# Mutating a nanobody against a Flavobacteriaceae ATPase

The target is an ATPase from Flavobacteriaceae: MRLIRITLLLLLVSSIGFSQNNSFKTTIEVDGVCKMCKKRIEKACLKTKGVKFAVWNVKTHELNLIYNPKKVDLEAIKANIAAVGHDTNTLKAPEEVYVQLDACCKYRDPKVVEDHND

The starting nanobody, numbered sequentially like the target: QVQLVESGGGLVQAGGSLRLSCAASRRTPGIRIMAWFRQAPGKEREFVAKITWLLGDTTYGDSVKGRFTISRDKGKNTVYLQMDSLKPEDTAVYYCAARVYLGDGIDPEEYDYWGQGTQVTVSS

Co-folded model of the target and the binder:
């Protein structure tokens, strides 16, 4: 019946766990050329459960994201962006979606990109 | 128009190293991806490596992973391919390519701009 050297306290500390990261910040590249692309990209991101923040910069083509990694991963966010017609580094939007974009938004065409010269 | 000019090819013994450069025109930098492809005699053009221009994200073909390194210098509008531990199987014409949109970047038919190519020969 001796005293147990505070072993219980050490176990309780280890079982409390660490602070959970419910907020992950990242930046990815997303193709687009205009303000209409900005609205479409950001809407696709913000409709995704777990995405807290999405801002796409029309000049740099950077998408700044904040999301809860327990609810969604980055690949799912990229899939939703591709589903509305916009390419990311690792995922190309399906051709049948891309061709439905307005002509001024056809970012795969070098002439369209040059017309929106930054 | 984007114009691509490769340099740095040559003859090297197996196990050696080479560094390829590809300078892009400064006048129309709508480029989102730059890549290296290679073509050996009698073979189809093979993806080697790509880099995204803005954030510098890289992807490598399986046959070169761990031996080759792609990098870029945004100030010089130049992409590099450092090739280490070269093998005779690496002998090919190496092409620099660029395009104005993202995606996986492994299909040569999807690239808008190409250089003239530079020969790399790895002797036994």
């Amino acid at each position: 019946m001796r005293l147990i050297r505070i072993t219980l306290l050490l176990l309780l500390v280890s079982s409390i766990g660490f602070s959970q990261n419910n907020s992950f910040k990242t930046t990815i590249e997303v193709d687009g050329v205009c303000k209409m692309c900005k609205k479409r990209i950001e809407k696709a991101c913000l409709k995704t459960k777990g995405v807290k923040f999405a801002v796409w910069n029309v000049k740099t083509h950077e998408l700044n994201l904040i999301y809860n990694p327990k609810k969604v991963d980055l690949e799912a966010i990229k899939a939703n962006i591709a589903a509305v017609g916009h390419d990311t580094n690792t995922l190309k939007a399906p051709e049948e979606v891309y061709v439905q974009l307005d002509a001024c938004c056809k970012y795969r065409d070098p002439k369209v990109v040059e017309d929106h010269n930054d | 128009q984007v114009q691509l000019v490769e340099s740095g090819g040559g003859l090297v013994q197996a196990g050696g190293s080479l560094r390829l450069s590809c300078a892009a025109s400064r006048r129309t930098p709508g480029i989102r991806i730059m890549a290296w492809f290679r073509q050996a005699p009698g073979k189809e053009r093979e993806f080697v490596a790509k880099i995204t221009w803005l954030l510098g994200d890289t992807t490598y073909g399986d046959s070169v992973k761990g031996r080759f390194t792609i990098s870029r210098d945004k100030g010089k509008n130049t992409v590099y391919l450092q090739m280490d531990s070269l093998k005779p199987e690496d002998t090919a014409v190496y092409y620099c390519a660029a395009r104005v949109y993202l995606g996986d970047g492994i299909d040569p038919e999807e690239y808008d701009y190409w250089g003239q190519g530079t020969q790399v020969t790895v002797s036994s």

Every structure and mutation effect below is computed rather than measured.

## 1. L102F

Is L102F predicted to improve on the reference, our best design so far and for now the starting nanobody? No, it is a large step backward.

Leu102, in CDR3, nestles among target residues Glu29, Val30, Asp31, Asp87, Thr88 and Asn89, and its backbone hydrogen-bonds to Asp31. With phenylalanine, the binder has no reliable placement. A rigid ring may fit poorly where a branched aliphatic chain sits well.

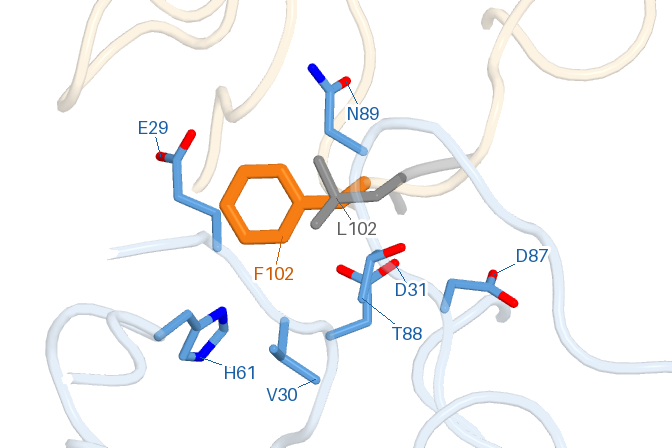
L102F near target Glu29, Asp31 and Asn89, with the old side chain gray, the new one orange and target residues blue. Dashes in these pictures mark polar contacts in a single prediction; the text goes by what most predictions agree on, which may be fewer bonds.

## 2. G30L, V100H and Y101R

If the reference acquires G30L, V100H and Y101R, which way does predicted binding move? Downward, most likely.

In CDR1, Gly30 only grazes target Val113. In CDR3, Val100 rests on target Pro110 and Val113, and Tyr101 lies against target Tyr107 and Arg108. The mutant's position is uncertain. Putting an arginine beside Arg108 could be unfavorable, but the three effects cannot be separated.

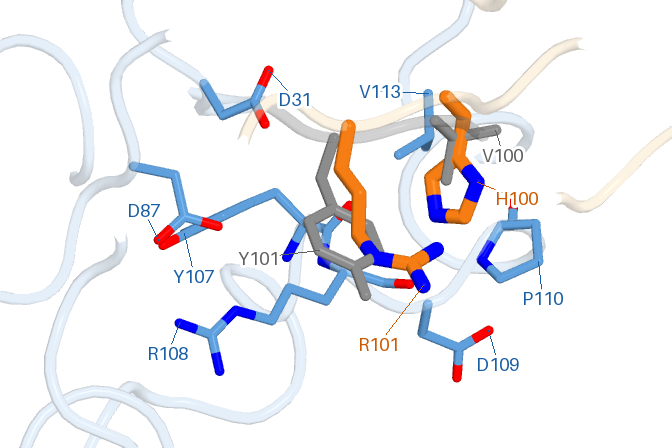
V100H and Y101R near target Tyr107, Arg108, Pro110 and Val113.

## 3. L54S

Is L54S worth making? Probably, yes: a gain in binding is predicted.

Leu54, in CDR2, leans on target Glu29, Thr60 and Glu62. Serine stays against Glu29, adds a backbone hydrogen bond to it, and hydrogen-bonds to Glu62. The binder's Leu55 now reaches Glu62 too. A small hydroxyl group plausibly suits this acidic patch better than a hydrocarbon. This design becomes the reference.

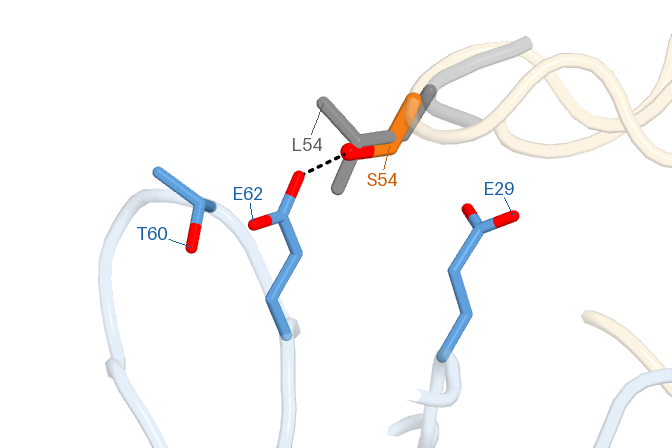
L54S beside target Glu29, Thr60 and Glu62.

## 4. V100A and E110Q

Is the nanobody expected to bind better with V100A and E110Q? No, much worse.

Ala100 still touches target Pro110 and Val113, though with less hydrophobic surface to offer. Further along CDR3, uncharged Gln110 cannot keep the salt bridge that Glu110 makes with target Lys92. The binder's Ser54 also loses its backbone bond to target Glu29. Either mutation could be responsible.

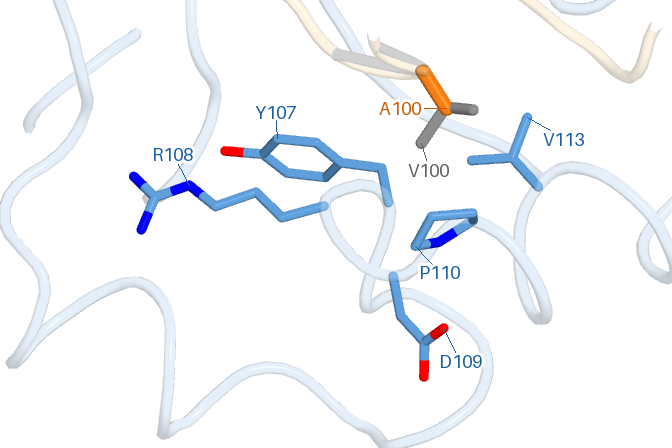
V100A near target Pro110 and Val113.

## 5. D104T and D112H

True or false: the design with D104T and D112H is predicted to outperform the reference. True, it comes out ahead.

In CDR3, Asp104 has no consistent partner, whereas Thr104 settles against target Thr90, Leu91 and Lys92. His112 touches target Pro110, as Asp112 does. The binder's Gly103 switches its backbone hydrogen bond from target Thr88 to Asp87, and its Lys50 loses a bond to target Asn89. Threonine's added packing is a tempting explanation, but neither mutation is tested alone. Both carry forward.

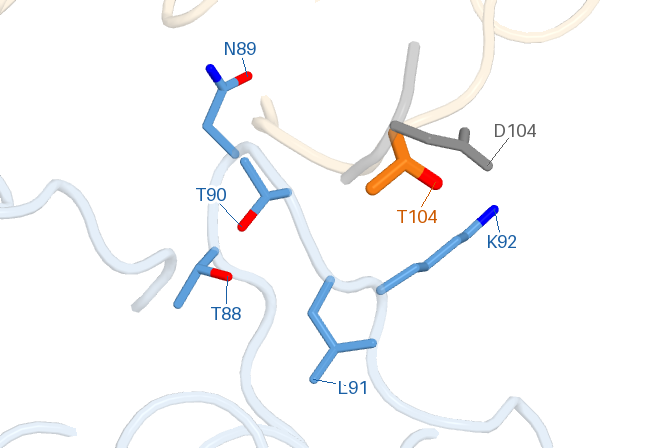
D104T alongside target Thr90, Leu91 and Lys92.

## 6. S54Q and L102F

Do S54Q and L102F weaken predicted binding? Yes, by a lot.

Gln54 keeps a hydrogen bond to target Glu62 but gives up serine's hold on Glu29. Phe102 retains leucine's contacts and adds target Asn89, yet the neighboring Gly103 reverts from target Asp87 to Thr88, and Thr104 leaves target Thr90. As in design 1, the ring may be too bulky, though glutamine could share the blame.

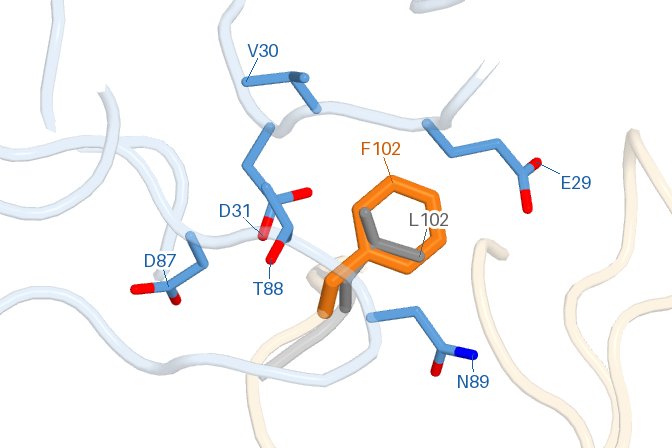
L102F among target Glu29, Val30, Asp31, Thr88 and Asn89.

## 7. P29I

Would P29I be a predicted improvement on the reference? No, the two are roughly equal.

Proline and isoleucine at this CDR1 position both lie against target Asn117. Exchanging one nonpolar side chain for another next to this polar residue seems to add little, and the reference stays.

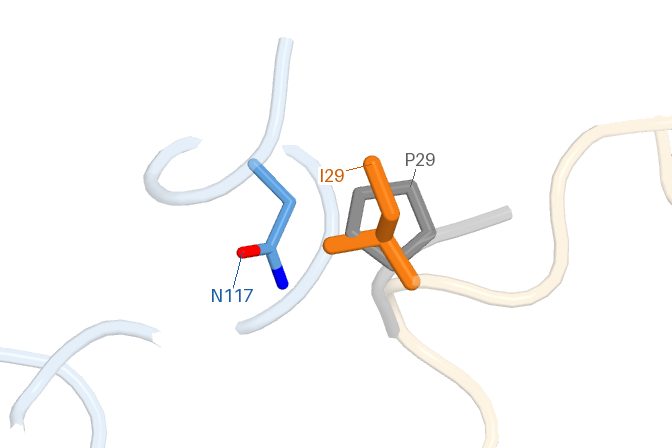
P29I next to target Asn117.

## 8. P29I, G56F and Y111F

Suppose the reference takes on P29I, G56F and Y111F: where does computed binding go? Upward, most likely.

Ile29 again meets target Asn117. In CDR2, Gly56 skims target Glu29, while Phe56 has no lasting contact, and neither aromatic residue at CDR3 position 111 has one. The binder's Lys50 regains its hydrogen bond to target Asn89. Since P29I alone is neutral, the phenylalanines may help indirectly, but their contacts do not explain the gain. All three mutations join the reference.

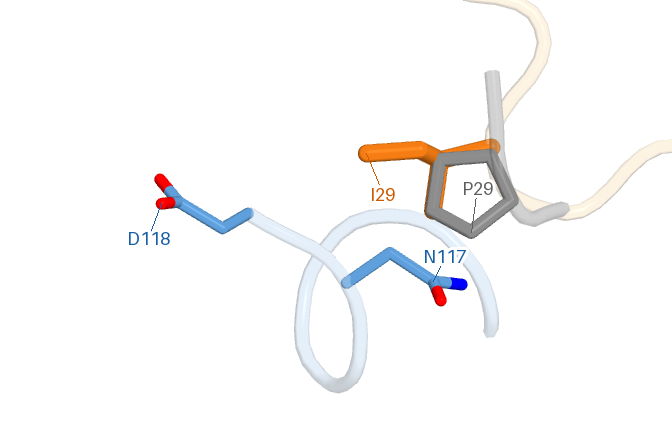
P29I near target Asn117 and Asp118.

## 9. V100P and T104R

Are V100P and T104R worthwhile? Probably not, as binding is predicted to fall sharply.

Pro100 keeps valine's partners, target Pro110 and Val113, but constrains the backbone. Arg104 stays on target Thr90 and gains a backbone hydrogen bond with Asn89, while losing Leu91 and Lys92. The binder's Gly103 lets go of target Asp87. Either a stiffened CDR3 or a positive charge near Lys92 could be the problem.

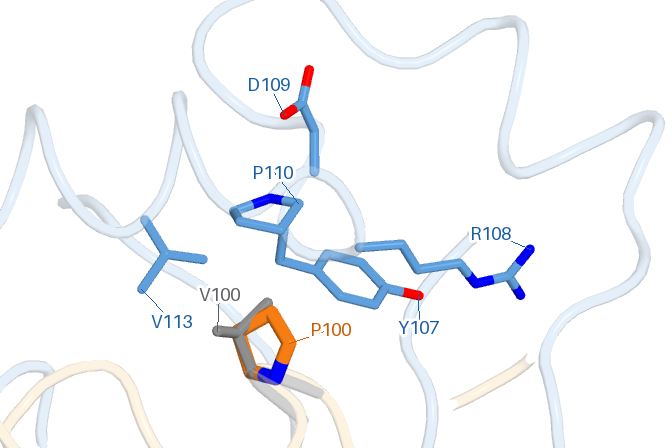
V100P near target Pro110 and Val113.

## 10. R27T, I29L and L102P

Does modelled binding get better with R27T, I29L and L102P? No, it gets far worse.

The mutant finds no dependable position on the target. In the reference's CDR1, Arg27 has no regular partner and Ile29 touches only target Asn117, so suspicion falls on L102P, without proof. Proline lacks both leucine's reach and a backbone NH, which could cost the hydrogen bond to target Asp31.

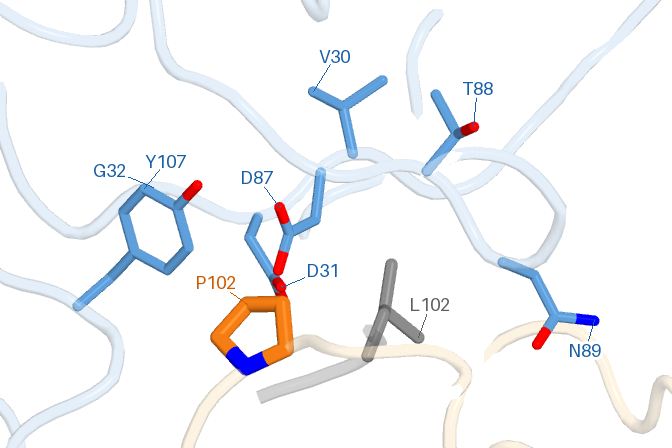
L102P laid onto the earlier design's pose, near target Val30, Asp31 and Thr88.

## 11. T52A

True or false: T52A should beat the reference in predicted binding. False, it underperforms.

Thr52, in CDR2, hydrogen-bonds to target Glu29 and sits against both Glu29 and Asn89. Alanine has no hydroxyl and hardly reaches Glu29, and the binder's Lys50 loses its bond to Asn89 as well. Threonine appears to supply both a polar link and a close fit.

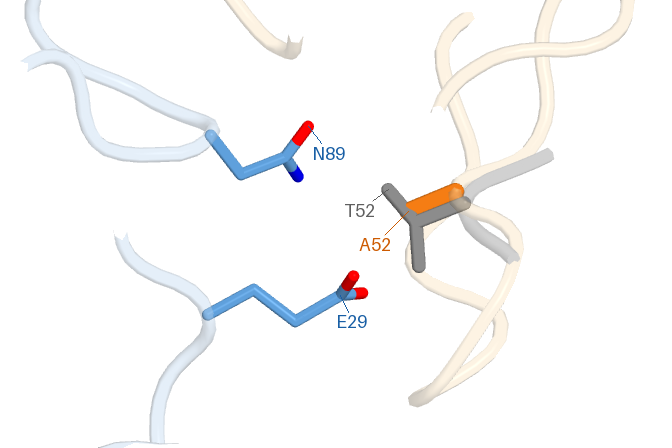
T52A near target Glu29 and Asn89.

## 12. G30R and S54M

Is a nanobody carrying G30R and S54M expected to be a weaker binder? Yes, weaker.

Where Gly30 makes only glancing contact, Arg30 lies against target Val113 and Glu114 and forms a salt bridge with Asp118. Met54 spreads over target Glu29, Thr60 and Glu62 but cannot keep serine's hydrogen bond to Glu62. The binder's Arg32 also loses its bond to the Thr60 backbone. These losses may outweigh the new salt bridge.

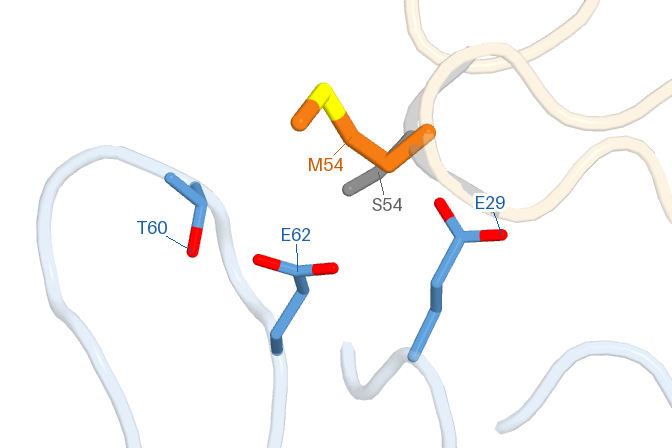
S54M beside target Glu29, Thr60 and Glu62.

## 13. S54E and D57E

Do S54E and D57E give a predicted improvement over the reference? No, they leave it about level.

Glu54 keeps the backbone bond to target Glu29 and adds contact with Thr60, but replaces the hydrogen bond to Glu62 with a close like charge. Also in CDR2, Glu57 escapes the proximity of Asp57 to Glu29 and hydrogen-bonds to target Asn89. One repulsion may simply be traded for another. Neither mutation is kept.

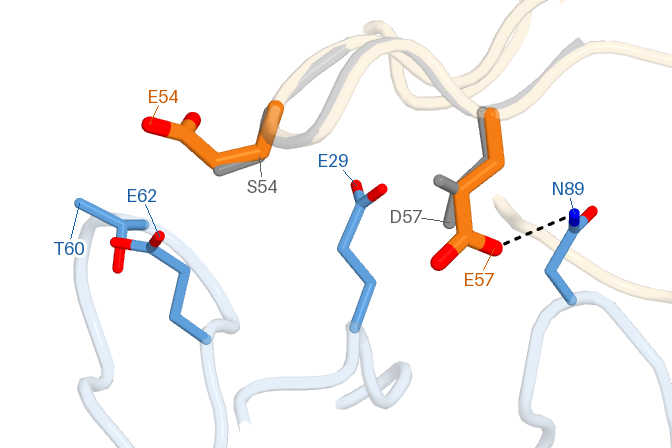
S54E and D57E near target Glu29, Thr60, Glu62 and Asn89.

## 14. I29S, S54L and F56G

With I29S, S54L and F56G in the reference, which direction would predicted binding take? Most likely steeply downward.

Ser29 only brushes target Asn117, and Gly56, like Phe56, has no stable partner. Leu54 loses serine's hydrogen bonds to target Glu29 and Glu62, and Leu55 slips off target Thr27. A new salt bridge from binder Arg27 to target Glu114 does not rescue the design. Design 3 implicates Leu54, though the other mutations may contribute.

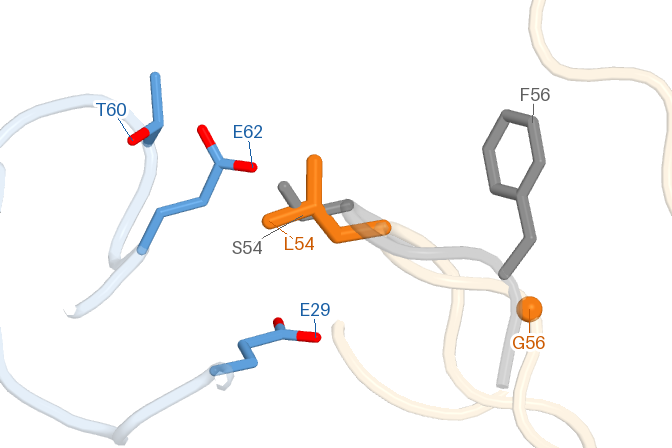
S54L and F56G near target Glu29, Thr60 and Glu62.

## 15. L55S and Y113P

What about L55S and Y113P: are they worth it? Probably not; a large drop in binding is predicted.

Leu55 covers target Thr27, Ile28, Glu29 and Glu62, with a backbone hydrogen bond to Glu29. Serine keeps only faint contact with Glu29 and Asn89, and the binder's Lys50 and Thr52 lose hydrogen bonds too. In CDR3, Pro113 gives up tyrosine's light touch on target Pro110. Losing leucine looks the likelier cause, although proline could also distort its loop.

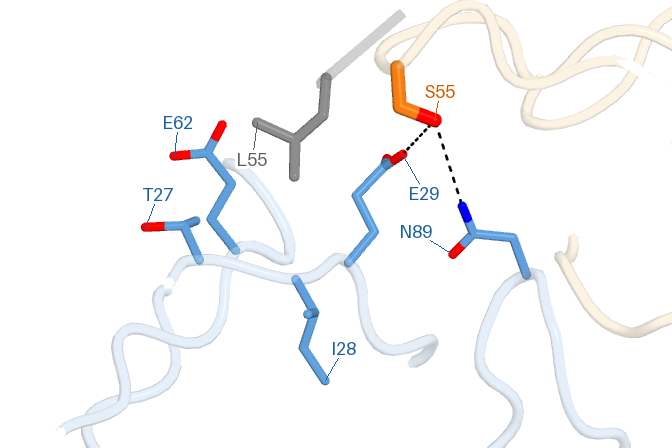
L55S near target Thr27, Ile28, Glu29 and Glu62.

## 16. I29P

Is binding modelled to be better with I29P? No, about the same.

The restored proline leaves target Asn117 and just grazes Val113. Together with design 7, this suggests that the Asn117 contact matters little. The reference keeps Ile29.

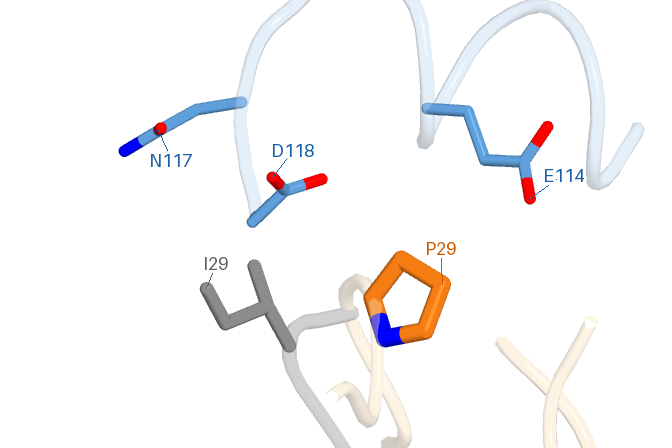
I29P near target Glu114, Asn117 and Asp118.

## 17. L55D

True or false: L55D is expected to bind better than the reference. False, it falls far behind.

Aspartate gives up all of leucine's packing on the target strands and puts a negative charge near target Glu29. Binder residues Arg32, Lys50 and Thr52 each lose a hydrogen bond, and new ones elsewhere do not compensate. Serine in design 15 brings similar losses without a charge, so the missing hydrophobic bulk probably matters in addition to any repulsion.

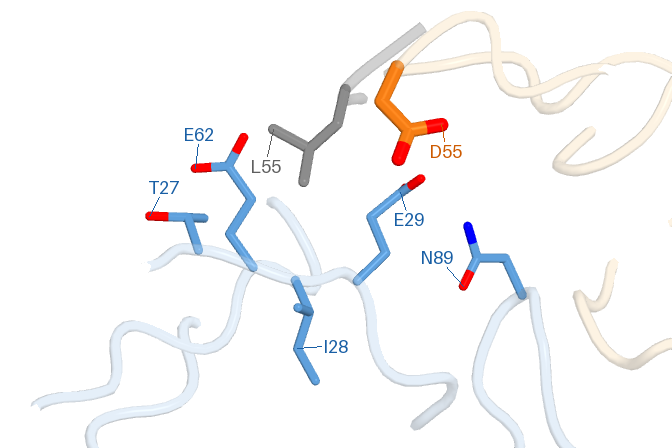
L55D near target Thr27, Ile28, Glu29 and Glu62.

## 18. D57P

Does D57P make for a weaker binder in the prediction? Yes, much weaker.

Proline removes the negative charge near target Glu29 but scarcely contacts Glu29 or Asn89. The binder's Arg32 and Lys50 lose hydrogen bonds to target Thr60 and Asn89, and Thr52 no longer presses against Glu29. Since glutamate is tolerated here in design 13, proline's backbone constraint may be unsettling CDR2.

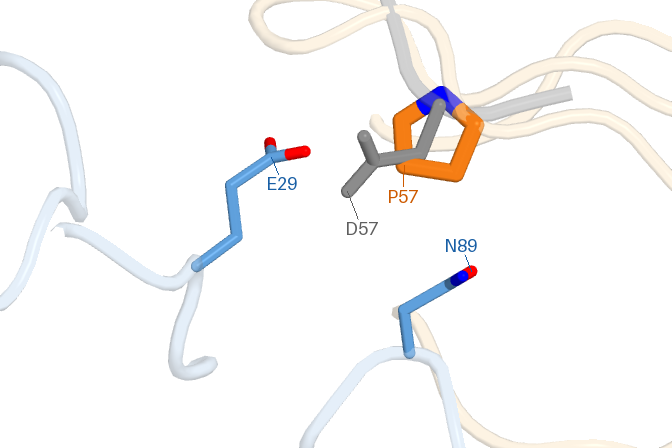
D57P near target Glu29 and Asn89.

## What this target wants

The best overall is design 8, which carries P29I, L54S, G56F, D104T, Y111F and D112H. It has a confidently modelled interface and is predicted to bind far better than the start.

Its sequence is: QVQLVESGGGLVQAGGSLRLSCAASRRTIGIRIMAWFRQAPGKEREFVAKITWSLFDTTYGDSVKGRFTISRDKGKNTVYLQMDSLKPEDTAVYYCAARVYLGTGIDPEEFHYWGQGTQVTVSS

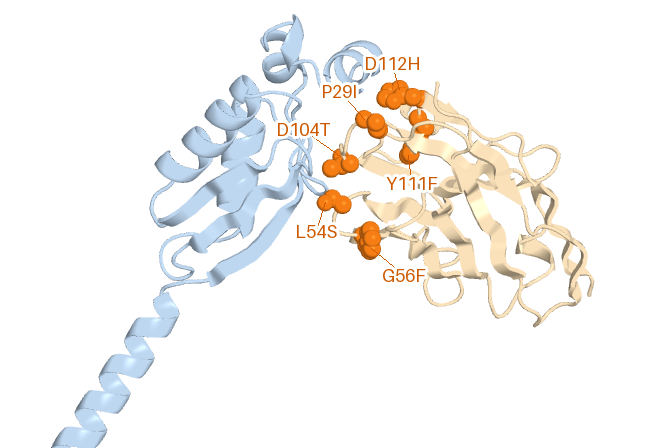
The final complex, with the target pale blue, the binder pale orange and side chains that differ from the start as orange spheres.

In CDR2, the predictions favor hydrophobic leucine at 55, lying across target Thr27 to Glu29, with hydroxyl groups at Thr52 and Ser54 to hydrogen-bond to target Glu29 and Glu62. Binder residues Arg32 and Lys50 add polar links to target Thr60, His61 and Asn89.

In CDR3, they favor leucine at 102, against target Glu29 to Asp31 and Thr88. Evidence from combined mutations also supports compact, nonpolar Val100 on target Pro110, aromatic Tyr101 on Tyr107 and Arg108, small, neutral Thr104 on Thr90 to Lys92, and acidic Glu110 paired with Lys92. His112, Phe56 and Phe111 arrive with predicted gains, but their individual roles are unresolved. Binder position 29 accepts proline or isoleucine.

The predictions argue against phenylalanine at 102, aspartate at 55, alanine at 52, leucine at 54 and proline at 57. Less directly, they discourage serine at 55 and proline at 100 or 102. Above all, they favor preserving the fit of CDR2 and CDR3 around target Glu29 and Asn89 over adding salt bridges from CDR1.